# An Arginine on a Helix: Redesigning a Binder One Step at a Time

Let's begin with an arginine. It sits on a helix of the target, with two glutamates just before it and a greasy stretch just after, so a binder has to deal with charge and oil side by side. The target is a phospholipase D-like domain-containing protein from Campylobacter, and the binder is a small helical protein. Everything here, structures and outcomes alike, was computed from predicted models of the interface, not measured.

Target sequence: MELDISEGKILEVGEHKDYFLYALKNAKECVCIHSPWVRTNVLEGYQKELESTMARGVKVCIKYGLKPRNKLDKAPIDEESRVLFTRWSGKYPKHFISKTDNSHEKILICDSEFMIVGSFNWLSFAGVQKENEELRKESSSIVRNKDSIQKQREMFN

Starting binder sequence: EDEEDEGLTEEEKKEKREKRKEELRLEVLQESAKDIKRFMEEHSDSSSESSKQEKSILRNPLEQLASEAKIVGMEPVVADTIRKGRKFLR

Predicted starting complex, target first:
């Protein structure tokens, strides 16, 4: 699979899934994902790929946990997703890292090869067309600067 | 599965789904406890500094197991694993 990872490329909403899957299948060191929210229907859609990534010895690092503004808002992570993170922490102790961060950032990192920064919620928005529904527009930009990527990777430790 | 749901009220179907979710959560905690015990057995005879770094890998899994167990219930095998794991990390 050949993807355009040119510095400054702007991803349209429908392109994000392809880059996420590419990262999960091809990373050699790590995949780092910052998503303010984690929703089970989206997380489960990547479960096999995430587990395969960790099984081959690649770290999966997830930051999440934008605090709700009031009691009536949903928690940033679904119960089933939290249970899955617990399972992964036990099964893949060297290769699964999760931490909470009260931040609205949305970031995907594949090794030191590319970083995607933008408006796309990696673990709470599927980003695919539904029947009779217009797909919400989201945009992200590709960063190739290795120093910038490495600095961001350090924030996931 | 679907056949078992025939004849149930919507309230009964909801209660069945929630009970199954609770059962799955307990199973996950038991599986995590088994994985942590296996890790401890694999690293039990090491005393070097590099071994100490390897043992510290267990800190996050133990914290996640303990946190989840407080929510869903502290079964004896899970409690024992947490106690032994904390001793293992010193």
């Amino acid at each position: 699979m050949e993807l355009d990872i040119s510095e400054g490329k702007i991803l349209e909403v429908g392109e994000h899934k392809d880059y996420f899957l590419y990262a999960l299948k091809n990373a050699k060191e790590c995949v780092c994902i910052h998503s303010p929210w984690v929703r089970t229907n989206v997380l489960e859609g990547y479960q096999k790929e995430l587990e395969s990534t960790m099984a081959r010895g690649v770290k999966v690092c997830i930051k999440y946990g934008l605090k709700p503004r009031n009691k009536l808002d949903k928690a940033p992570i679904d119960e089933e997703s939290r249970v899955l993170f617990t399972r992964w922490s036990g099964k893949y102790p060297k290769h699964f890292i999760s931490k909470t961060d009260n931040s609205h950032e949305k970031i995907l990192i594949c090794d030191s090869e590319f970083m995607i920064v933008g408006s796309f919620n990696w673990l709470s928005f599927a980003g695919v067309q539904k029947e009779n529904e217009e797909l919400r527009k989201e945009s992200s930009s590709i960063v190739r600067n290795k120093d910038s990527i490495q600095k961001q990777r350090e924030m996931f430790n | 599965e679907d056949e078992e749901d025939e004849g149930l009220t919507e309230e009964e179907k909801k209660e069945k789904r929630e009970k199954r979710k609770e059962e799955l959560r307990l199973e996950v905690l038991q599986e995590s406890a088994k994985d942590i015990k296996r890790f401890m057995e694999e690293h039990s005879d090491s005393s070097s500094e590099s071994s100490k770094q390897e043992k510290s890998i267990l800190r996050n899994p133990l914290e996640q197991l303990a946190s989840e167990a407080k929510i869903v219930g502290m079964e004896p095998v899970v409690a024992d694993t947490i106690r032994k794991g904390r001793k293992f990390l010193r």

That arginine is the target's R82. In the starting model, the binder's helix 3 reached it through E68, while helix 2 placed K21 and R25 against the target's E80 and E79. Further along, binder residues I57 and P61 lay near the target's P93. This starting binder was the first baseline.

## 1. P61R

The first substitution was P61R, on helix 3 of the binder. The proline had rested against the target's S89 and P93.

So, the P61R variant versus the baseline: it was predicted to bind far weaker. The model no longer settled on a pose it could trust, so there were no new contacts to read. A likely reason is size and charge, since a long, charged arginine replaced a compact, apolar residue. The baseline stayed as it was.

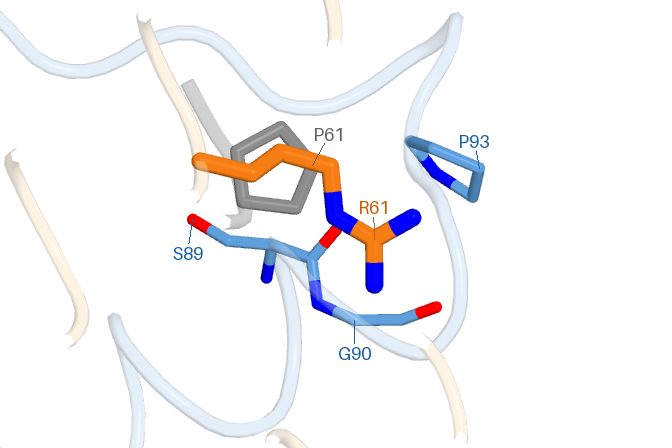
Close-up of P61R, with the old side chain gray, the new one orange, and the target's S89, G90 and P93 blue. Each close-up shows one of several predicted models, with close polar atoms joined by dashes; the text goes by what most predictions agree on, which may be fewer bonds.

## 2. D35E and E68R

Two substitutions came together here. D35, on helix 2, had touched the target's G90, and E68, on helix 3, had formed a salt bridge with R82.

It was D35E with E68R that was being evaluated, and the resulting binder was predicted to be a much looser binder of the target than the baseline. Again, no reliable pose emerged. Putting an arginine opposite R82 probably hurt, because like charges repel, but this design can't separate the two changes. Neither was kept.

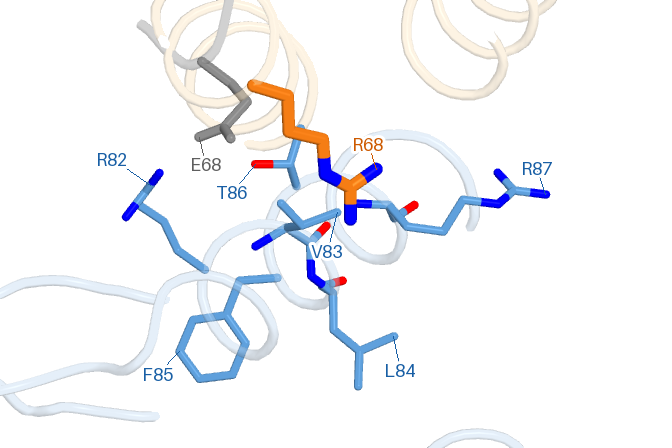
Close-up of E68R, the variant laid onto the earlier design's pose, with the target's R82, V83, L84, F85, T86 and R87 drawn.

## 3. Q64L

Q64, in the middle of helix 3, had lain against the target's S89 and hydrogen-bonded to S98. The substitution to leucine gave up that hydrogen bond.

Consider Q64L. Relative to the baseline, the predicted affinity of this binder for the target was raised, and plainly so. L64 now packed on T86, and the binder's E68 gained packing on R82. The likely reason is that an apolar side chain suited this spot better than a polar one. Q64L joined the baseline.

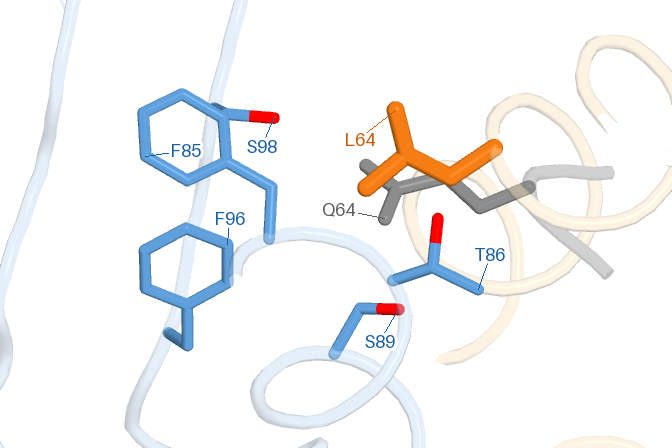
Close-up of Q64L, with the target's F85, T86, S89, F96 and S98 drawn.

## 4. N60Q and I71K

Next came another pair on helix 3. N60 had hydrogen-bonded to the backbone of the target's S98, while I71 had made only slight contact with R82.

What N60Q and I71K did together, basically, was boost predicted binding, by a large margin. Q60 now hydrogen-bonded to the backbone of F96 and S98, and to the S98 side chain as well. K71 packed on R82, despite the two positive charges being close. The longer amide probably helped by reaching more partners, though the pair was never split, so neither change can claim the credit. Both were carried forward.

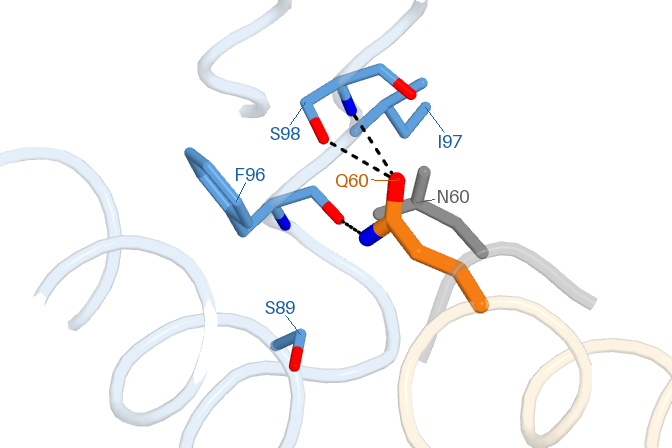
Close-up of N60Q, with the target's S89, F96, I97 and S98 drawn.

## 5. L29Y

L29, on helix 2, had only grazed the target's T86. Here it became tyrosine, which is larger and aromatic.

Think of L29Y as a neutral edit for predicted binding. Y29 did pack on T86, but elsewhere K71 lost its packing on R82. Perhaps the gain and the loss cancelled out. The baseline kept its leucine.

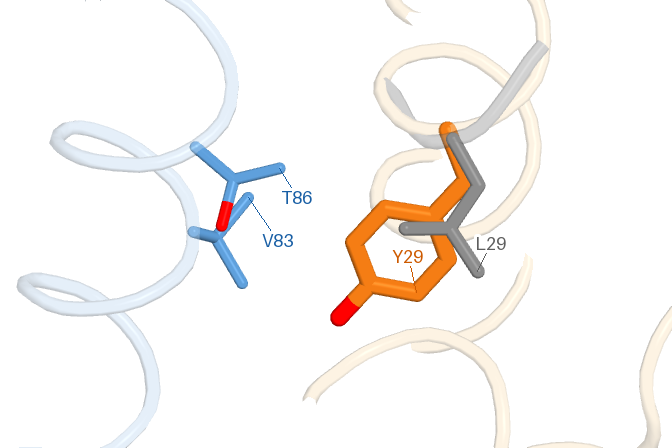
Close-up of L29Y, with the target's V83 and T86 drawn.

## 6. Q60L and L64K

This design returned to two positions already changed. Q60 was hydrogen-bonding to F96 and S98, and L64 was packing on T86. The substitutions made the first apolar and the second charged.

Against the target, the Q60L and L64K variant was predicted to perform far worse than the baseline, and no dependable pose came out of the model. Leucine cannot make glutamine's side-chain hydrogen bonds, and lysine brings a charge to a spot where leucine had packed. Either could be the cause, or both. The baseline was unchanged.

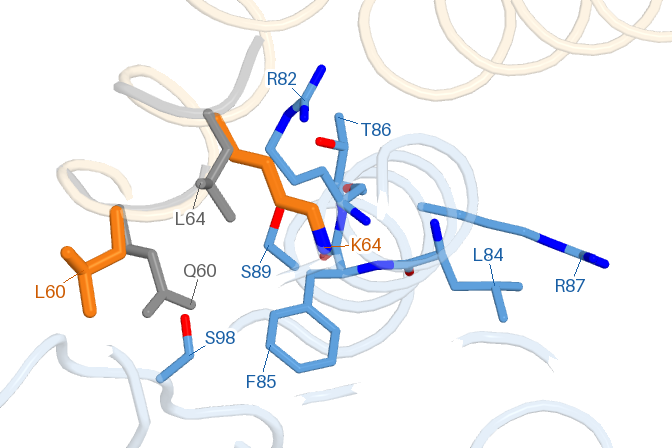
Close-up of Q60L and L64K, the variant laid onto the earlier design's pose, with the target's R82, L84, F85, T86, R87, S89 and S98 drawn.

## 7. L24F

L24, on helix 2, had no lasting contact with the target. The substitution put a phenylalanine there.

So, the L24F variant versus the baseline: it was predicted to bind tighter, by a clear step. F24 packed on the target's V83 and L84. Around it, K21 packed on E80 and E27 formed a salt bridge with R87, although R25 now sat near the like charge of R82. The larger aromatic ring probably covered greasy surface that leucine had left alone. L24F entered the baseline.

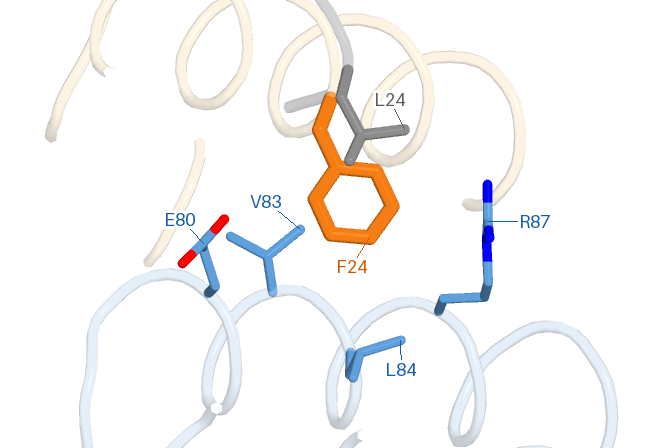
Close-up of L24F, with the target's E80, V83, L84 and R87 drawn.

## 8. K21R and F24M

Both of these substitutions were on helix 2. K21 had packed on the target's E80, and F24 on V83 and L84.

It was K21R with F24M that was being evaluated, and the resulting binder was predicted to be a looser binder of the target than the baseline. R21 hardly met E80, and M24 held no steady contact. The salt bridge from E27 to R87 went too, as did V28's packing on T86. Losing the aromatic ring is a plausible reason, but the two changes were tested only together. The baseline stood.

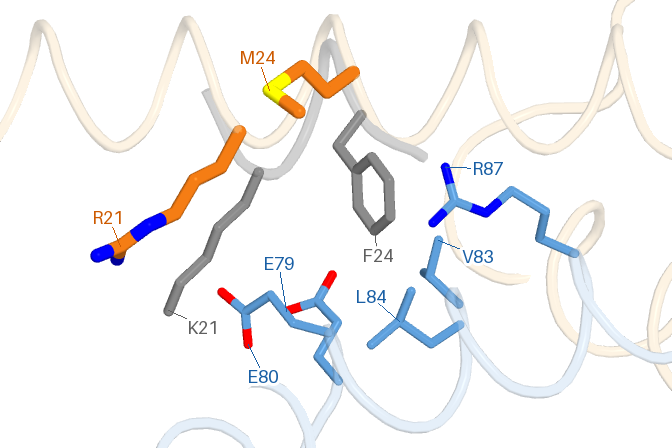
Close-up of F24M and K21R, with the target's E79, E80, V83, L84 and R87 drawn.

## 9. L64N

Position 64 came up again, this time alone. L64 was packing on the target's T86, and asparagine took its place.

Consider L64N. Relative to the baseline, the predicted affinity of this binder for the target was lowered, and by a lot. Yet N64 still touched T86 and even gained a hydrogen bond to S89. Elsewhere, F24 moved off V83 and onto E80, and E27 lost its salt bridge with R87. The likely reason is polarity: the new hydrogen bond did not make up for the lost apolar side chain. Leucine stayed.

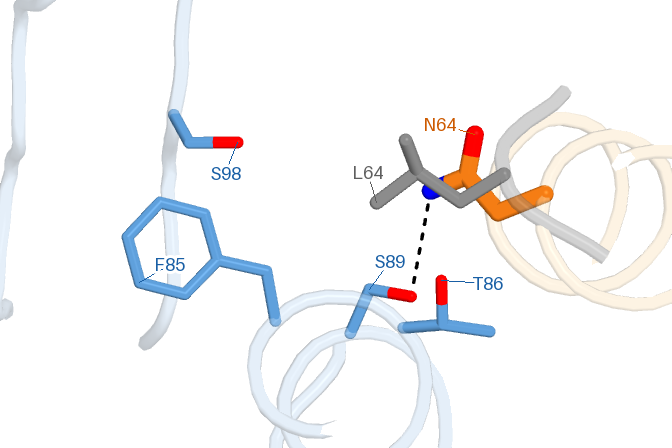
Close-up of L64N, with the target's F85, T86, S89 and S98 drawn.

## 10. K84E

K84 lies on helix 4, away from the interface, and had no steady contact with the target. The substitution reversed its charge.

What K84E did, basically, was reduce predicted binding. E84 touched nothing on the target either, though the salt bridge between E27 and R87 disappeared. The contacts don't explain how so distant a change would cause that. The baseline kept K84.

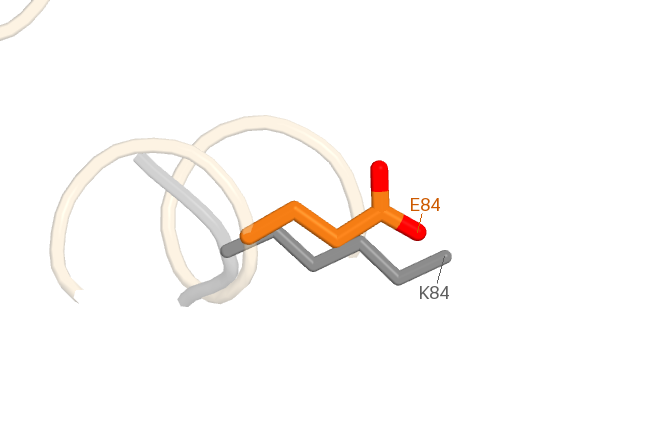
Close-up of K84E, with no target residue close enough to be drawn.

## 11. D2H

D2 is near the start of helix 1, also without a steady target contact. It became histidine.

Think of D2H as a neutral edit for predicted binding. H2 made no steady contact, which fits a position outside the interface. E68 did lose its packing on R82, with no visible cost. The baseline was left alone.

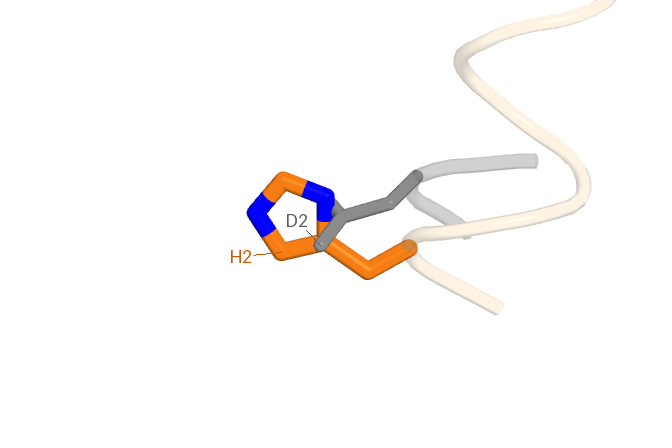
Close-up of D2H, with no target residue close enough to be drawn.

## 12. E68R

Here E68R was tried without a partner. In the baseline, E68 packed on the target's R82 and T86 and held a salt bridge with R82.

Against the target, the E68R variant was predicted to perform worse than the baseline. R68 found a salt bridge with E79 and still packed on R82 and T86, but it now sat close to R82's like charge. F24 also lost its packing on V83 and L84. Swapping attraction for repulsion at R82 is the likely reason. E68 remained in the baseline.

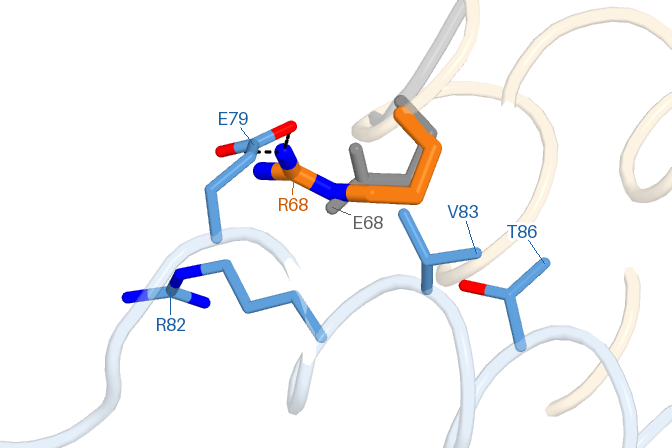
Close-up of E68R, with the target's E79, R82, V83 and T86 drawn.

## 13. R25L and E68Y

This pair removed two charges. R25 had packed on the target's E79 and V83 and formed a salt bridge with E79, while E68 had its salt bridge with R82.

So, the R25L and E68Y variant versus the baseline: it was predicted to bind far weaker, with no pose worth trusting. Neither leucine nor tyrosine can replace those salt bridges, which may be why, but the blame can't be divided. The baseline held.

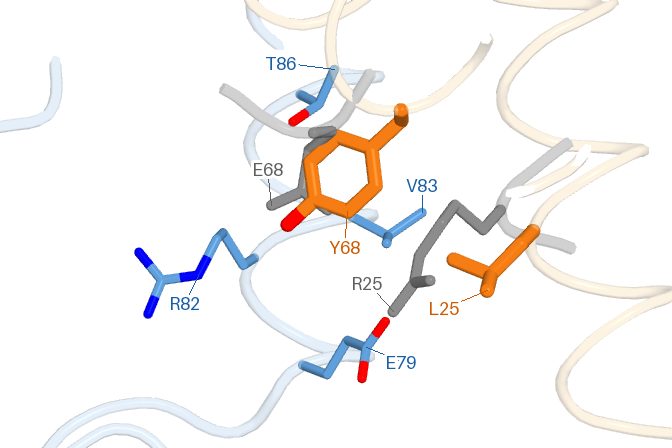
Close-up of E68Y and R25L, with the target's E79, R82, V83 and T86 drawn.

## 14. S48P

S48 is in a loop of the binder, with no steady contact to the target. Proline replaced it.

It was S48P that was being evaluated, and the resulting binder was predicted to be about as tight a binder of the target as the baseline. P48 made no steady contact either, so a neutral result is unsurprising. The baseline did not change.

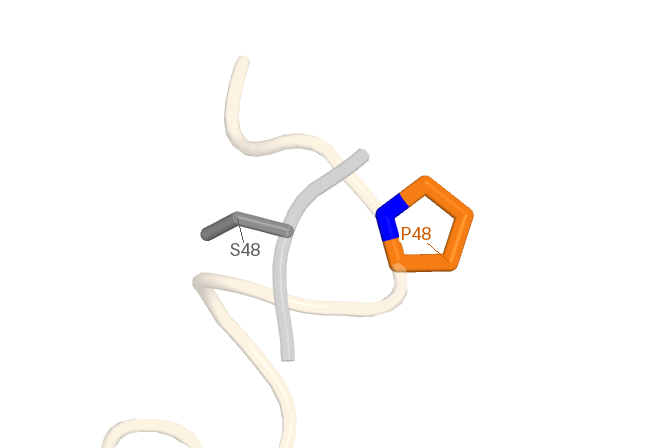
Close-up of S48P, the old binder laid onto the new pose, with no target residue close enough to be drawn.

## 15. D2H and I57T

D2H returned, now with I57T on helix 3. I57 had packed on the target's P93 and K94.

Consider D2H with I57T. Relative to the baseline, the predicted affinity of this binder for the target was neither raised nor lowered to any real degree. T57 kept the packing on P93 and K94, though Q60 lost its hydrogen bond to the S98 side chain. Threonine, smaller but still partly apolar, was probably enough here. Neither substitution was adopted.

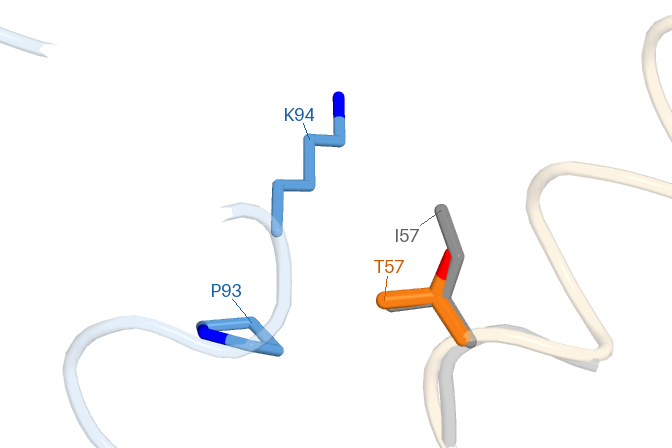
Close-up of I57T, with the target's P93 and K94 drawn.

## 16. E27D

E27, on helix 2, held a salt bridge with the target's R87. Aspartate carries the same charge on a shorter side chain.

What E27D did, basically, was reduce predicted binding. D27 had no steady contact with the target, and the salt bridge was gone. The shorter side chain probably couldn't reach. The baseline kept its glutamate.

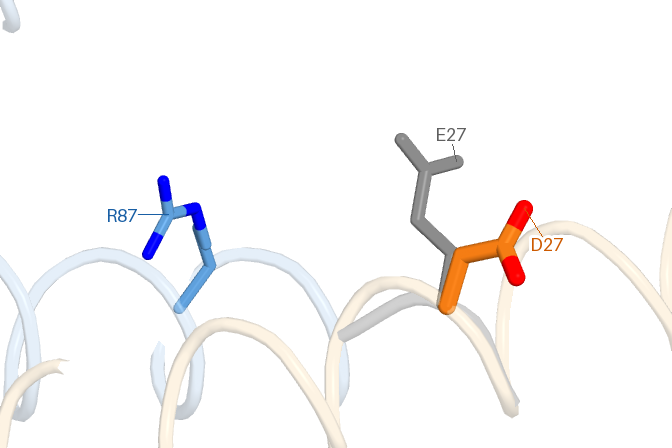
Close-up of E27D, with the target's R87 drawn.

## The best design, and what this target wants

The best design overall was the baseline set by L24F, which also carried Q64L, N60Q and I71K. It was predicted to bind far better than the starting binder.

Final binder sequence: EDEEDEGLTEEEKKEKREKRKEEFRLEVLQESAKDIKRFMEEHSDSSSESSKQEKSILRQPLELLASEAKKVGMEPVVADTIRKGRKFLR

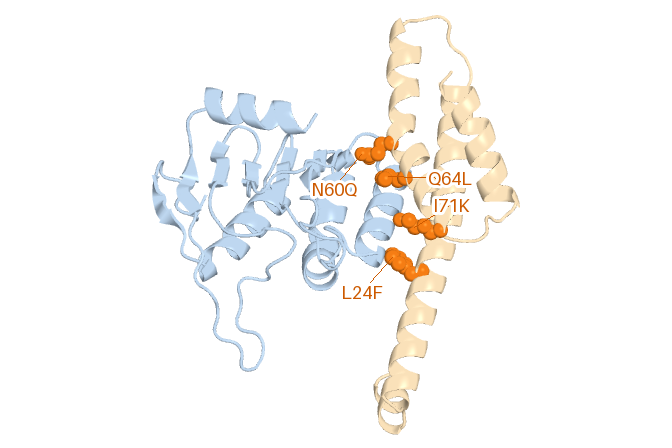
The whole final complex, target pale blue and binder pale orange, with the side chains that differ from the start shown as orange spheres.

What do the predictions favor? On helix 2, a large aromatic at position 24, over the target's V83 and L84, and a full-length glutamate at 27 to reach R87. R25 pairs with E79 and looks worth keeping, though it was tested only alongside a change at 68.

On helix 3, they favor leucine at 64, where asparagine did far worse despite its extra hydrogen bond, and an acid at 68 to face R82. Glutamine at 60 suits F96 and S98, and lysine at 71 is tolerated beside R82, but those two arrived together, so their shares are unknown. At 61, keep the compact proline and avoid a bulky charge. Position 57 seems forgiving, since isoleucine and threonine came out alike.

Finally, don't assume that a residue far from the target is free to change. D2H and S48P made little difference, but K84E was predicted to cost binding for reasons the contacts don't show.